# Reading the interface between an antibody and a DUF2283 protein

The target is a DUF2283 domain-containing protein from a Dehalococcoidia bacterium, and the sequence used may be just one domain of it.

Target sequence: MKLEYDRKADAIYIYLSDAPYSYGRDLDKERRIDYAEDDTPIGVELLCVSEGLITDGLPNRAEIEQALSDRGIKIFA

The binder is an antibody Fv, with its heavy and light chains each numbered sequentially.

Starting design: VH: EVQLQQSGGELAKPGASVKMSCKSSGYPYRSYHAHWAKQAAGAGLEWIGYIVFYYGKKAYNAAFKGKATLAADKSSSTAYMAAAALTSEDSAVYYCARQFLSRIEYWGQGTTLTVSS VL: DVLMTQAPLTLPVSLGDQASISCRSSQALLDEDGNEFLEWYLQKPGQSPALLIYKASNRDSGVPDRFSGSGSGTDFTLKISRVEAEDLGVYYCFQSYGDTETFGGGTKLEIK

Computed backbone of the complex, before any changes:
């Protein structure tokens, strides 16, 4: 799992798989999950990072939370 | 695949204003920057500025502050650059480009601006 | 503002030669996470710029492995191990460290 943080955009993208992009699904205006054609999650886009993140409903949630925490990024319970 | 489609070429008189557009299609990422660059004939690339689509945050090269104004319309995935008080020194090709994270990976085809002397 | 200086300005080569282009920044481009905010672009004649290298050393997708980027801090190098005709054009380095961003002046790679 690879995480890139664009501090200028206040956004994080998390790479879950190398499979080609097919479609995305918005959980809300700040959270999107990208999928491959076979519905495998391939990435997660998180916005408004400095205000704190909600991880409910994210694929690989425990791994994502650990990666965010390792970088000192605020997560709401 | 991501495509950036820029508006057509412009002819302008000195002192006029122009507004160019750059429409993004393909990937629906919302966290990207739209960049603008100028390239006068026979010259190198000159960075104008960026706008972060989702937040509207902008940054400008000091040389273009007051000359260029950046805007974005999230609903149409379109970035805009306006330039005012045009002179012949503003004649150039203007590129838009899309940055996602650390990479400006996609560039538009360029919009040629010609300001008559 | 960060000044970006490229050398040489023009690089004449024969096809098959190795080419080396340097880029120097007026300040370090390294952040505390070890990322070098330095990119390389190629603009072929009559075309828009295209990304080659990001974060100083990472090739963009589809870029041939004959292109390699190296360096850190203020000194960066782009190397082409065997120049092909499709590699001709103007190479730009670009810094994206802080809020203001800067292209280098360009290096024209041309046939000798």
């Amino acid at each position: 799992m690879k995480l890139e943080y664009d501090r200028k955009a206040d956004a994080i993208y998390i790479y879950l798989s190398d499979a080609p992009y097919s479609y995305g699904r918005d959980l809300d205006k700040e959270r999107r999950i990208d999928y491959a054609e076979d519905d495998t999650p391939i990435g997660v886009e998180l916005l408004c990072v400095s205000e704190g993140l909600i991880t409910d409903g994210l694929p690989n949630r425990a791994e994502i939370e650990q990666a965010l925490s390792d970088r000192g990024i605020k997560i709401f319970a | 695949e991501v495509q950036l489609q820029q508006s057509g070429g412009e002819l302008a008189k000195p002192g006029a204003s122009v507004k160019m557009s750059c429409k993004s299609s393909g990937y629906p990422y919302r966290s990207y920057h739209a960049h603008w660059a100028k390239q006068a004939a026979g010259a190198g690339l000159e960075w104008i500025g960026y706008i972060v689509f989702y937040y509207g945050k902008k940054a400008y090269n000091a040389a273009f502050k007051g000359k260029a104004t950046l805007a974005a319309d999230k609903s149409s995935s379109t970035a805009y650059m306006a330039a005012a008080a045009l002179t012949s020194e503003d004649s150039a090709v203007y590129y838009c480009a899309r940055q996602f994270l650390s990479r400006i990976e996609y560039w538009g085809q360029g919009t040629t601006l010609t300001v008559s002397s | 503002d960060v000044l970006m200086t490229q050398a040489p300005l023009t690089l004449p080569v024969s096809l098959g030669d190795q080419a080396s282009i340097s880029c120097r920044s007026s300040q370090a481009l390294l952040d505390e996470d070890g990322n070098e905010f330095l990119e390389w672009y190629l603009q072929k004649p009559g075309q828009s710029p295209a990304l080659l290298i990001y974060k100083a050393s990472n090739r963009d997708s589809g870029v041939p492995d004959r292109f390699s980027g190296s360096g850190s801090g203020t000194d960066f190098t782009l190397k082409i191990s065997r120049v092909e005709a499709e590699d001709l054009g103007v190479y730009y380095c670009f810094q994206s460290y802080g809020d203001t961003e800067t292209f280098g002046g360009g290096t024209k790679l041309e046939i000798k």

The target's site spans strands carrying Glu4, Asp6, Tyr13, Tyr15, Asp26, Glu45 and Leu47, and loops carrying Arg7, Lys8, Ala9, Tyr21, Lys29 and Cys48. All the complexes here are computer models, and every binding outcome is a prediction drawn from them.

Each variant is compared with the parent, the best design so far. Binder residues are labelled heavy or light; unlabelled residues belong to the target.

## 1. Heavy R30S and Y50R

What happens to binding when the binder carries heavy R30S and Y50R?

Prediction: Binding probably stays level, and the parent remains. In CDR-H1, heavy Arg30 forms salt bridges with Asp26 and Glu45, whereas serine only grazes Glu45 and Leu47. In CDR-H2, heavy Arg50 rests against Lys8 as the tyrosine did, but brings like charges together. Both changes look costly, so the contacts leave this outcome unexplained.

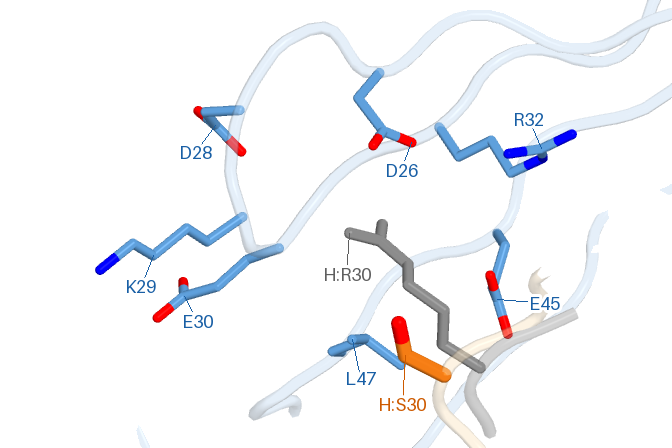
Heavy R30S near Asp26, Glu45 and Leu47, with the old side chain gray, the new one orange and target residues blue. Only one of the repeated predictions is pictured each time, with dashes for its possible hydrogen bonds; only those that persist from model to model count as bonds in the text.

## 2. Heavy Y55E and light S96D

Would heavy Y55E with light S96D compromise the binder's hold?

Prediction: Yes, it likely would. In the parent, heavy Tyr55 in CDR-H2 lies against Ala9, Asp10 and Cys48 and hydrogen-bonds to their backbones, while light Ser96 in CDR-L3 bonds to Lys8 through its own backbone. The variant cannot be placed reliably on the target. Trading a ring for an acid beside Asp10 is a plausible cause, though either mutation could contribute.

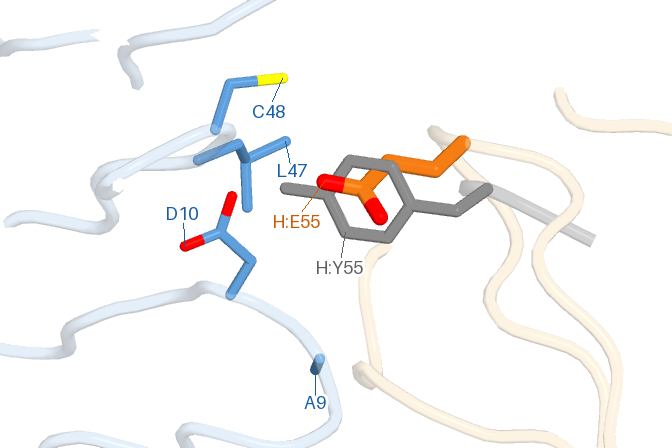
Heavy Y55E beside Ala9, Asp10 and Cys48.

## 3. Heavy Y54F and S102H

How do heavy Y54F and S102H alter recognition of the target?

Prediction: Recognition improves, and this variant becomes the parent. Heavy Phe54 keeps the tyrosine's contact with Leu47, a greasy partner with no need for a hydroxyl. In CDR-H3, heavy Ser102 only brushed Glu4, but histidine reaches Asp6 and hydrogen-bonds to the Tyr5 backbone. That extra reach may help, although the two mutations are not tested separately.

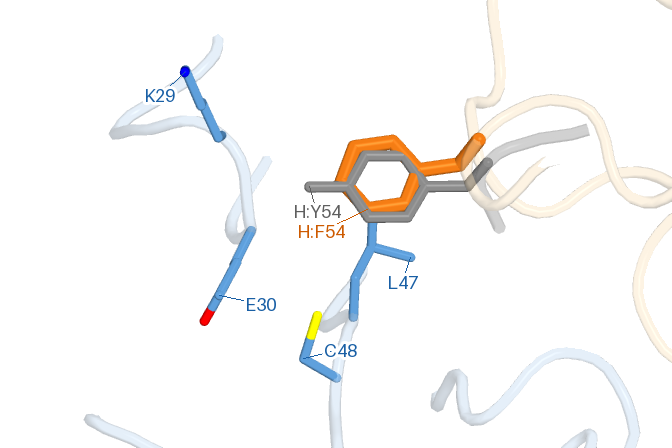
Heavy Y54F near Lys29, Leu47 and Cys48.

## 4. Heavy Y27E and light S96D

What becomes of binding with heavy Y27E and light S96D?

Prediction: Binding probably deteriorates. Heavy Glu27 keeps the tyrosine's contact with Tyr21, adding a hydrogen bond to it and a salt bridge to Arg32. Light Asp96 adds a salt bridge to Lys8. However, heavy His33 and heavy His102 lose their hydrogen bonds to Asp6 and Tyr5. New charge pairs must repay the cost of shedding water, and these may not offset the losses.

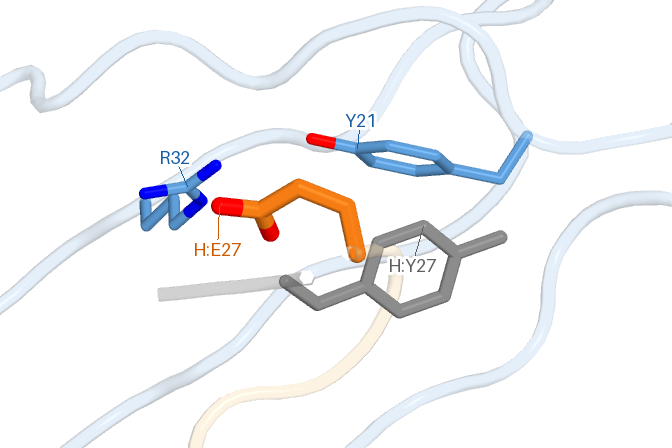
Heavy Y27E beside Tyr21 and Arg32.

## 5. Heavy R30H and F100I

Are heavy R30H and F100I likely to loosen the binder's hold?

Prediction: Yes, and severely. Heavy His30 gives up the arginine's salt bridges and hydrogen bonds. In CDR-H3, heavy Phe100 lay against Tyr13, but isoleucine finds no lasting partner. Since heavy Ser30 was tolerated in variant 1, suspicion falls mainly on the lost phenylalanine ring.

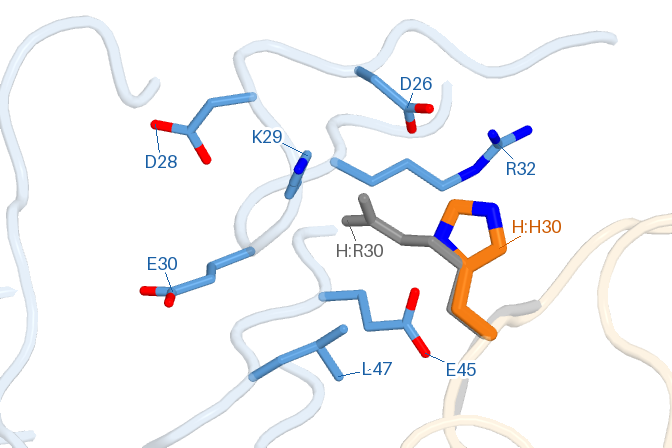
Heavy R30H near Asp26, Arg32, Glu45 and Leu47.

## 6. Heavy Y29R and light Y97D

How does recognition change with heavy Y29R and light Y97D?

Prediction: Recognition worsens. Heavy Arg29 replaces ring packing on Tyr13 with a hydrogen bond and pairs with Asp34. Light Asp97 loses the tyrosine's faint contact with Lys8. Elsewhere, hydrogen bonds from heavy His33 to Asp6 and from heavy Lys57 to Lys8 disappear, perhaps outweighing the new salt bridge.

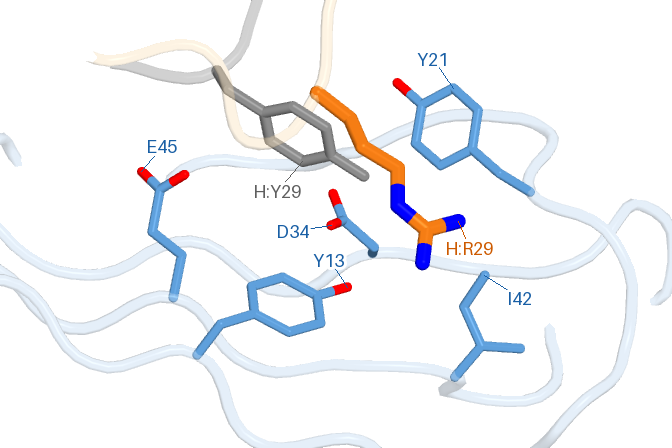
Heavy Y29R near Tyr13 and Asp34.

## 7. Heavy Y27M and S31R

What happens to binding when the binder carries heavy Y27M and S31R?

Prediction: Binding probably deteriorates sharply. In the parent, heavy Tyr27 rests on Tyr21, and heavy Ser31 hydrogen-bonds to Glu45 through both backbone and side chain. No trustworthy arrangement emerges for the variant. Arginine complements Glu45 in charge but may be too bulky for the serine's place; the methionine could also share the blame.

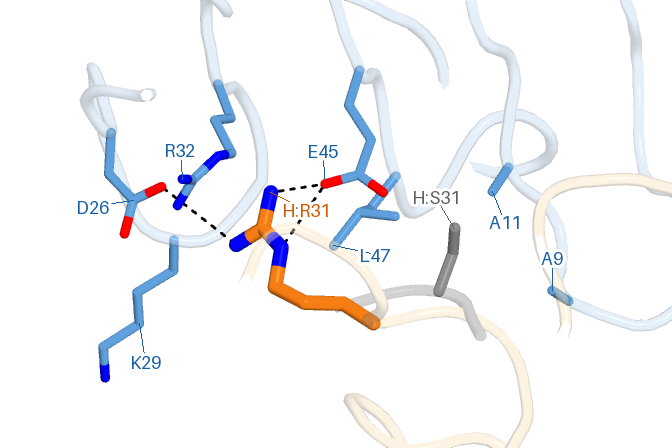
Heavy S31R near Asp26, Glu45 and Leu47.

## 8. Heavy Q99R and light G98I

Would heavy Q99R with light G98I weaken the binder's hold?

Prediction: Unlikely; the hold probably stays the same, and neither mutation is kept. Heavy Gln99 only skims Asp6, and arginine makes no persistent contact. Light Ile98 preserves the glycine's hydrogen bond to Lys8. That bond uses the binder's backbone, which may explain why a larger side chain is tolerated.

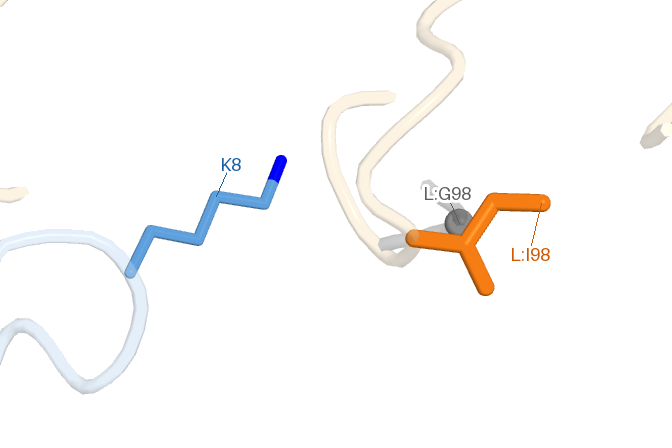
Light G98I beside Lys8.

## 9. Heavy Y55F and F100T

How do heavy Y55F and F100T affect recognition?

Prediction: Recognition becomes far worse, with no dependable model of the complex. Heavy Phe55 lacks the hydroxyl that lets tyrosine bond to the backbones of Ala9, Asp10 and Cys48. Heavy Thr100 lacks the ring that met Tyr13. Both positions have already featured in weaker variants, and either loss could matter.

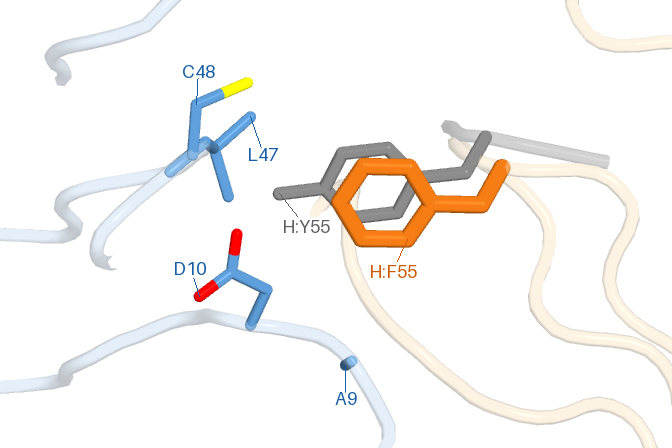
Heavy Y55F beside Ala9, Asp10 and Cys48.

## 10. Heavy Y29H and R30K

What do heavy Y29H and R30K do to binding?

Prediction: Binding probably improves, and both mutations pass into the new parent. Heavy His29 leaves Tyr13 and only brushes Glu45. Heavy Lys30 drops the arginine's salt bridge to Glu45 but keeps the one to Asp26, lying along Asp26, Arg32, Glu45 and Leu47. Heavy Phe100 now also touches Glu45. The pair may let these loops settle more snugly, though neither mutation can be credited alone.

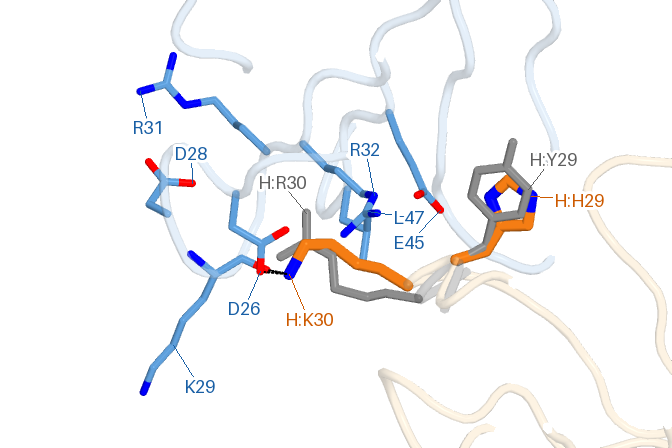
Heavy R30K and Y29H near Asp26, Lys29, Arg32, Glu45 and Leu47.

## 11. Heavy L101Y and light S96T

Would heavy L101Y with light S96T compromise the binder's hold?

Prediction: Yes, probably. Heavy Leu101 sits against Glu4 and Tyr13. Tyrosine extends further, to Asp6, Ala11 and Ile12, and hydrogen-bonds to Glu45, while light Thr96 keeps the backbone bond to Lys8. Yet heavy Ser31 loses its side-chain bond to Glu45, and heavy Phe100 loses contact with that residue. The larger ring may be displacing useful neighbours.

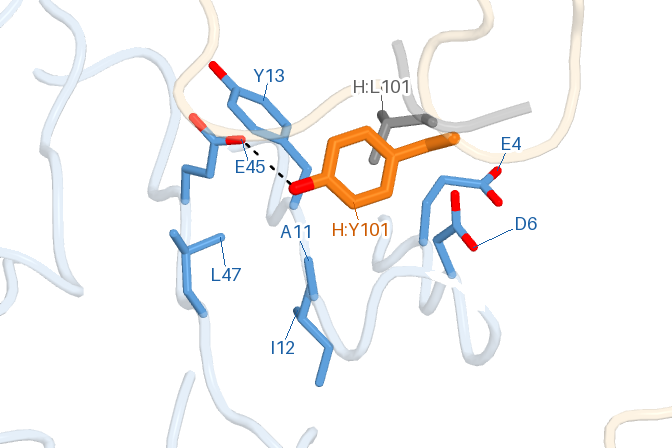
Heavy L101Y among Glu4, Asp6, Tyr13 and Glu45.

## 12. Heavy L101K and light K55Y

How do heavy L101K and light K55Y alter recognition?

Prediction: Recognition worsens. Heavy Lys101 retains the leucine's partners and adds a hydrogen bond to Tyr15. In CDR-L2, light Tyr55 turns the lysine's salt bridge with Glu4 into a hydrogen bond, although heavy Arg103 now pairs with that acid. The cost may come from that exchange, or from putting a charge where a compact, nonpolar side chain fits.

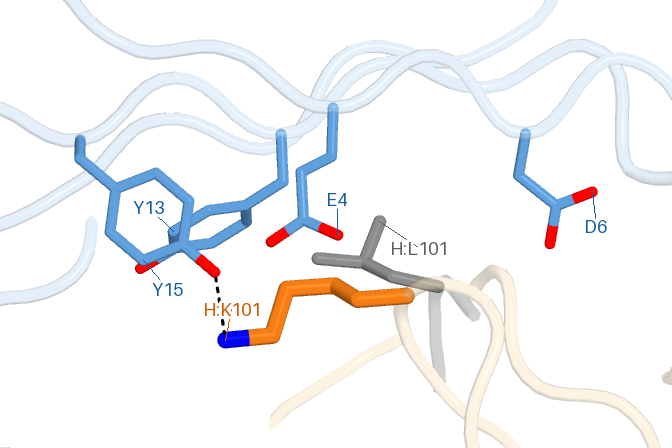
Heavy L101K near Glu4, Tyr13 and Tyr15.

## 13. Heavy Y50F and F100P

What happens to binding with heavy Y50F and F100P?

Prediction: Binding probably deteriorates a great deal. Heavy Phe50 meets Lys8 as the tyrosine did, but heavy Pro100 loses the contacts with Tyr13 and Glu45. Heavy Lys30 also loses its bond to the Lys29 backbone. Again a large drop accompanies removal of the heavy Phe100 ring, and proline may additionally distort the loop.

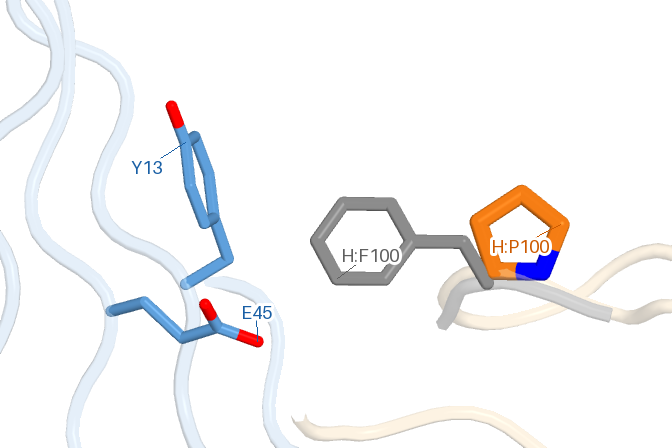
Heavy F100P near Tyr13 and Glu45.

## 14. Heavy H33Y and V52I

Are heavy H33Y and V52I likely to loosen the binder's hold?

Prediction: Unlikely; the hold would probably tighten, making this the new parent. Heavy His33 was only grazing Asp6, Lys8 and Ala9, whereas tyrosine lies against Asp6 and Ala9 and hydrogen-bonds to Asp6. Heavy Ile52 keeps the valine's contact with Ala9, and heavy Arg103 gains bonds to Glu4 and Tyr15. Together, the larger side chains seem to fill the space around Ala9 better.

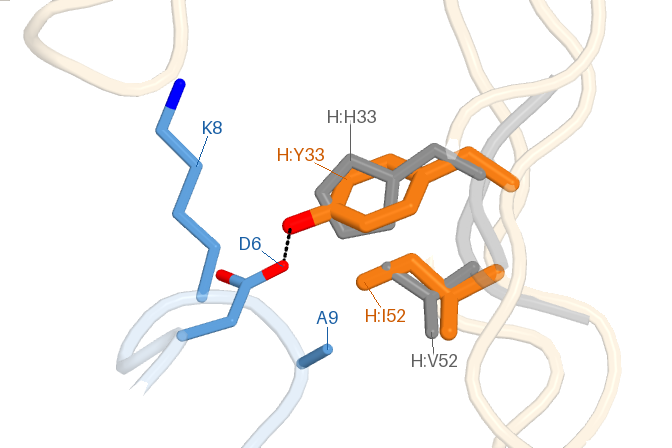
Heavy H33Y and V52I beside Asp6, Lys8 and Ala9.

## 15. Heavy F100W and light E32P

How does recognition respond to heavy F100W and light E32P?

Prediction: Recognition is essentially unchanged, so the parent stands. Heavy Trp100 keeps a ring against Tyr13 and hydrogen-bonds to Glu45. In CDR-L1, light Pro32 forfeits the glutamate's salt bridge with Arg7. Either both changes are mild or they cancel, but tryptophan's showing supports a preference for an aromatic residue at heavy position 100.

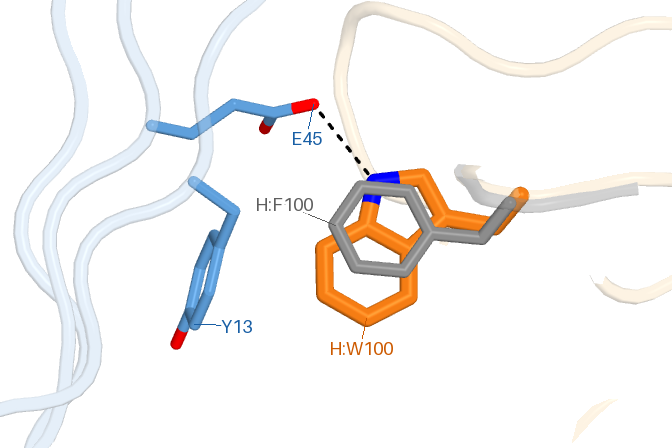
Heavy F100W near Tyr13 and Glu45.

## 16. Heavy F54L and Y55R

What becomes of binding with heavy F54L and Y55R?

Prediction: Binding probably deteriorates. Heavy Phe54 spans Lys29, Leu47 and Cys48, while leucine retains only Leu47. Heavy Arg55 gains a salt bridge to Asp10 but surrenders the tyrosine's hydrogen bonds to the target backbone. One charge pair seems a poor substitute for two well-seated rings.

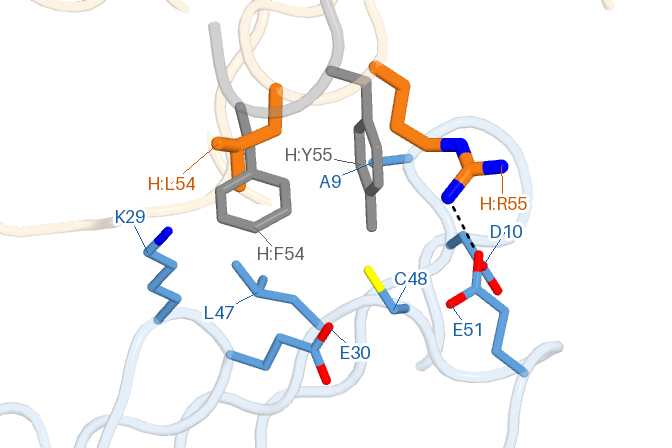
Heavy Y55R and F54L near Asp10, Lys29, Leu47 and Cys48.

## 17. Heavy Y50E and F54L

Would heavy Y50E with F54L compromise the binder's hold?

Prediction: Yes, it likely would. Heavy Glu50 converts the tyrosine's glancing contact with Lys8 into a salt bridge, but heavy Leu54 again loses Lys29 and Cys48. Heavy Ile52 also slips away from Ala9. Both variants carrying heavy Leu54 fare worse, suggesting that the broader ring matters, though neither isolates it.

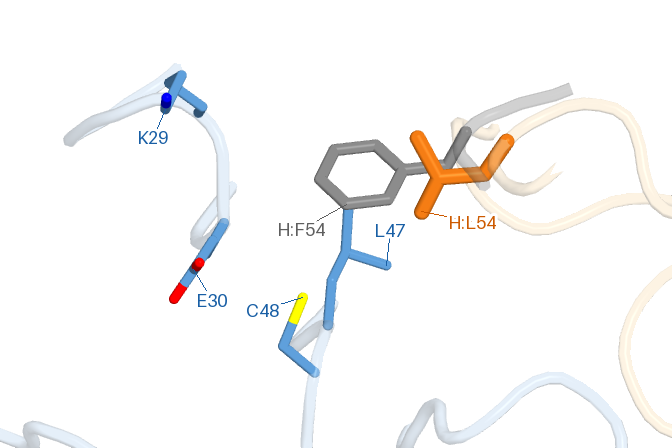
Heavy F54L near Lys29, Leu47 and Cys48.

## The best design

Variant 14 is the best overall, predicted to bind far better than the starting design and modelled with a confident interface. It carries heavy Y29H, R30K, H33Y, V52I, Y54F and S102H, with the light chain unchanged.

Final design: VH: EVQLQQSGGELAKPGASVKMSCKSSGYPHKSYYAHWAKQAAGAGLEWIGYIIFFYGKKAYNAAFKGKATLAADKSSSTAYMAAAALTSEDSAVYYCARQFLHRIEYWGQGTTLTVSS VL: DVLMTQAPLTLPVSLGDQASISCRSSQALLDEDGNEFLEWYLQKPGQSPALLIYKASNRDSGVPDRFSGSGSGTDFTLKISRVEAEDLGVYYCFQSYGDTETFGGGTKLEIK

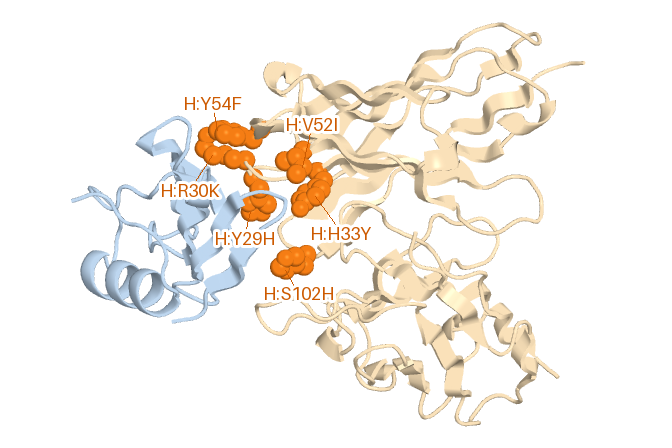
The final complex, with the target pale blue, the binder pale orange and side chains that differ from the start as orange spheres.

## What this target wants from a binder

The predictions favor well-fitted rings at the core, with the caution that every mutation was tested in a pair. Heavy position 100 appears to need an aromatic side chain against Tyr13, either phenylalanine or tryptophan. Heavy Tyr55 supplies hydrogen bonds to the backbones of Ala9, Asp10 and Cys48, and heavy Phe54 covers Lys29, Leu47 and Cys48. Around Asp6 and Ala9, the favored combination is heavy Tyr33, Ile52 and His102.

Near Glu45, the models favor a small hydrogen-bonding residue, heavy Ser31, and the pairing of heavy His29 with heavy Lys30, although a positive charge at heavy position 30 does not seem essential. Heavy Leu101 suits the surface of Glu4 and Tyr13. Complementary charges complete the modelled interface: heavy Arg103 and light Lys55 face Glu4, light Glu32 and Asp33 face Arg7, and light Glu101 faces Lys8, which also bonds to the CDR-L3 backbone.

The predictions argue against removing the rings at heavy positions 54 and 100, replacing heavy Tyr55, or crowding heavy positions 31 and 101. They also discourage adding salt bridges at the expense of existing packing and hydrogen bonds, since several variants gain a charge pair and are still expected to bind less well.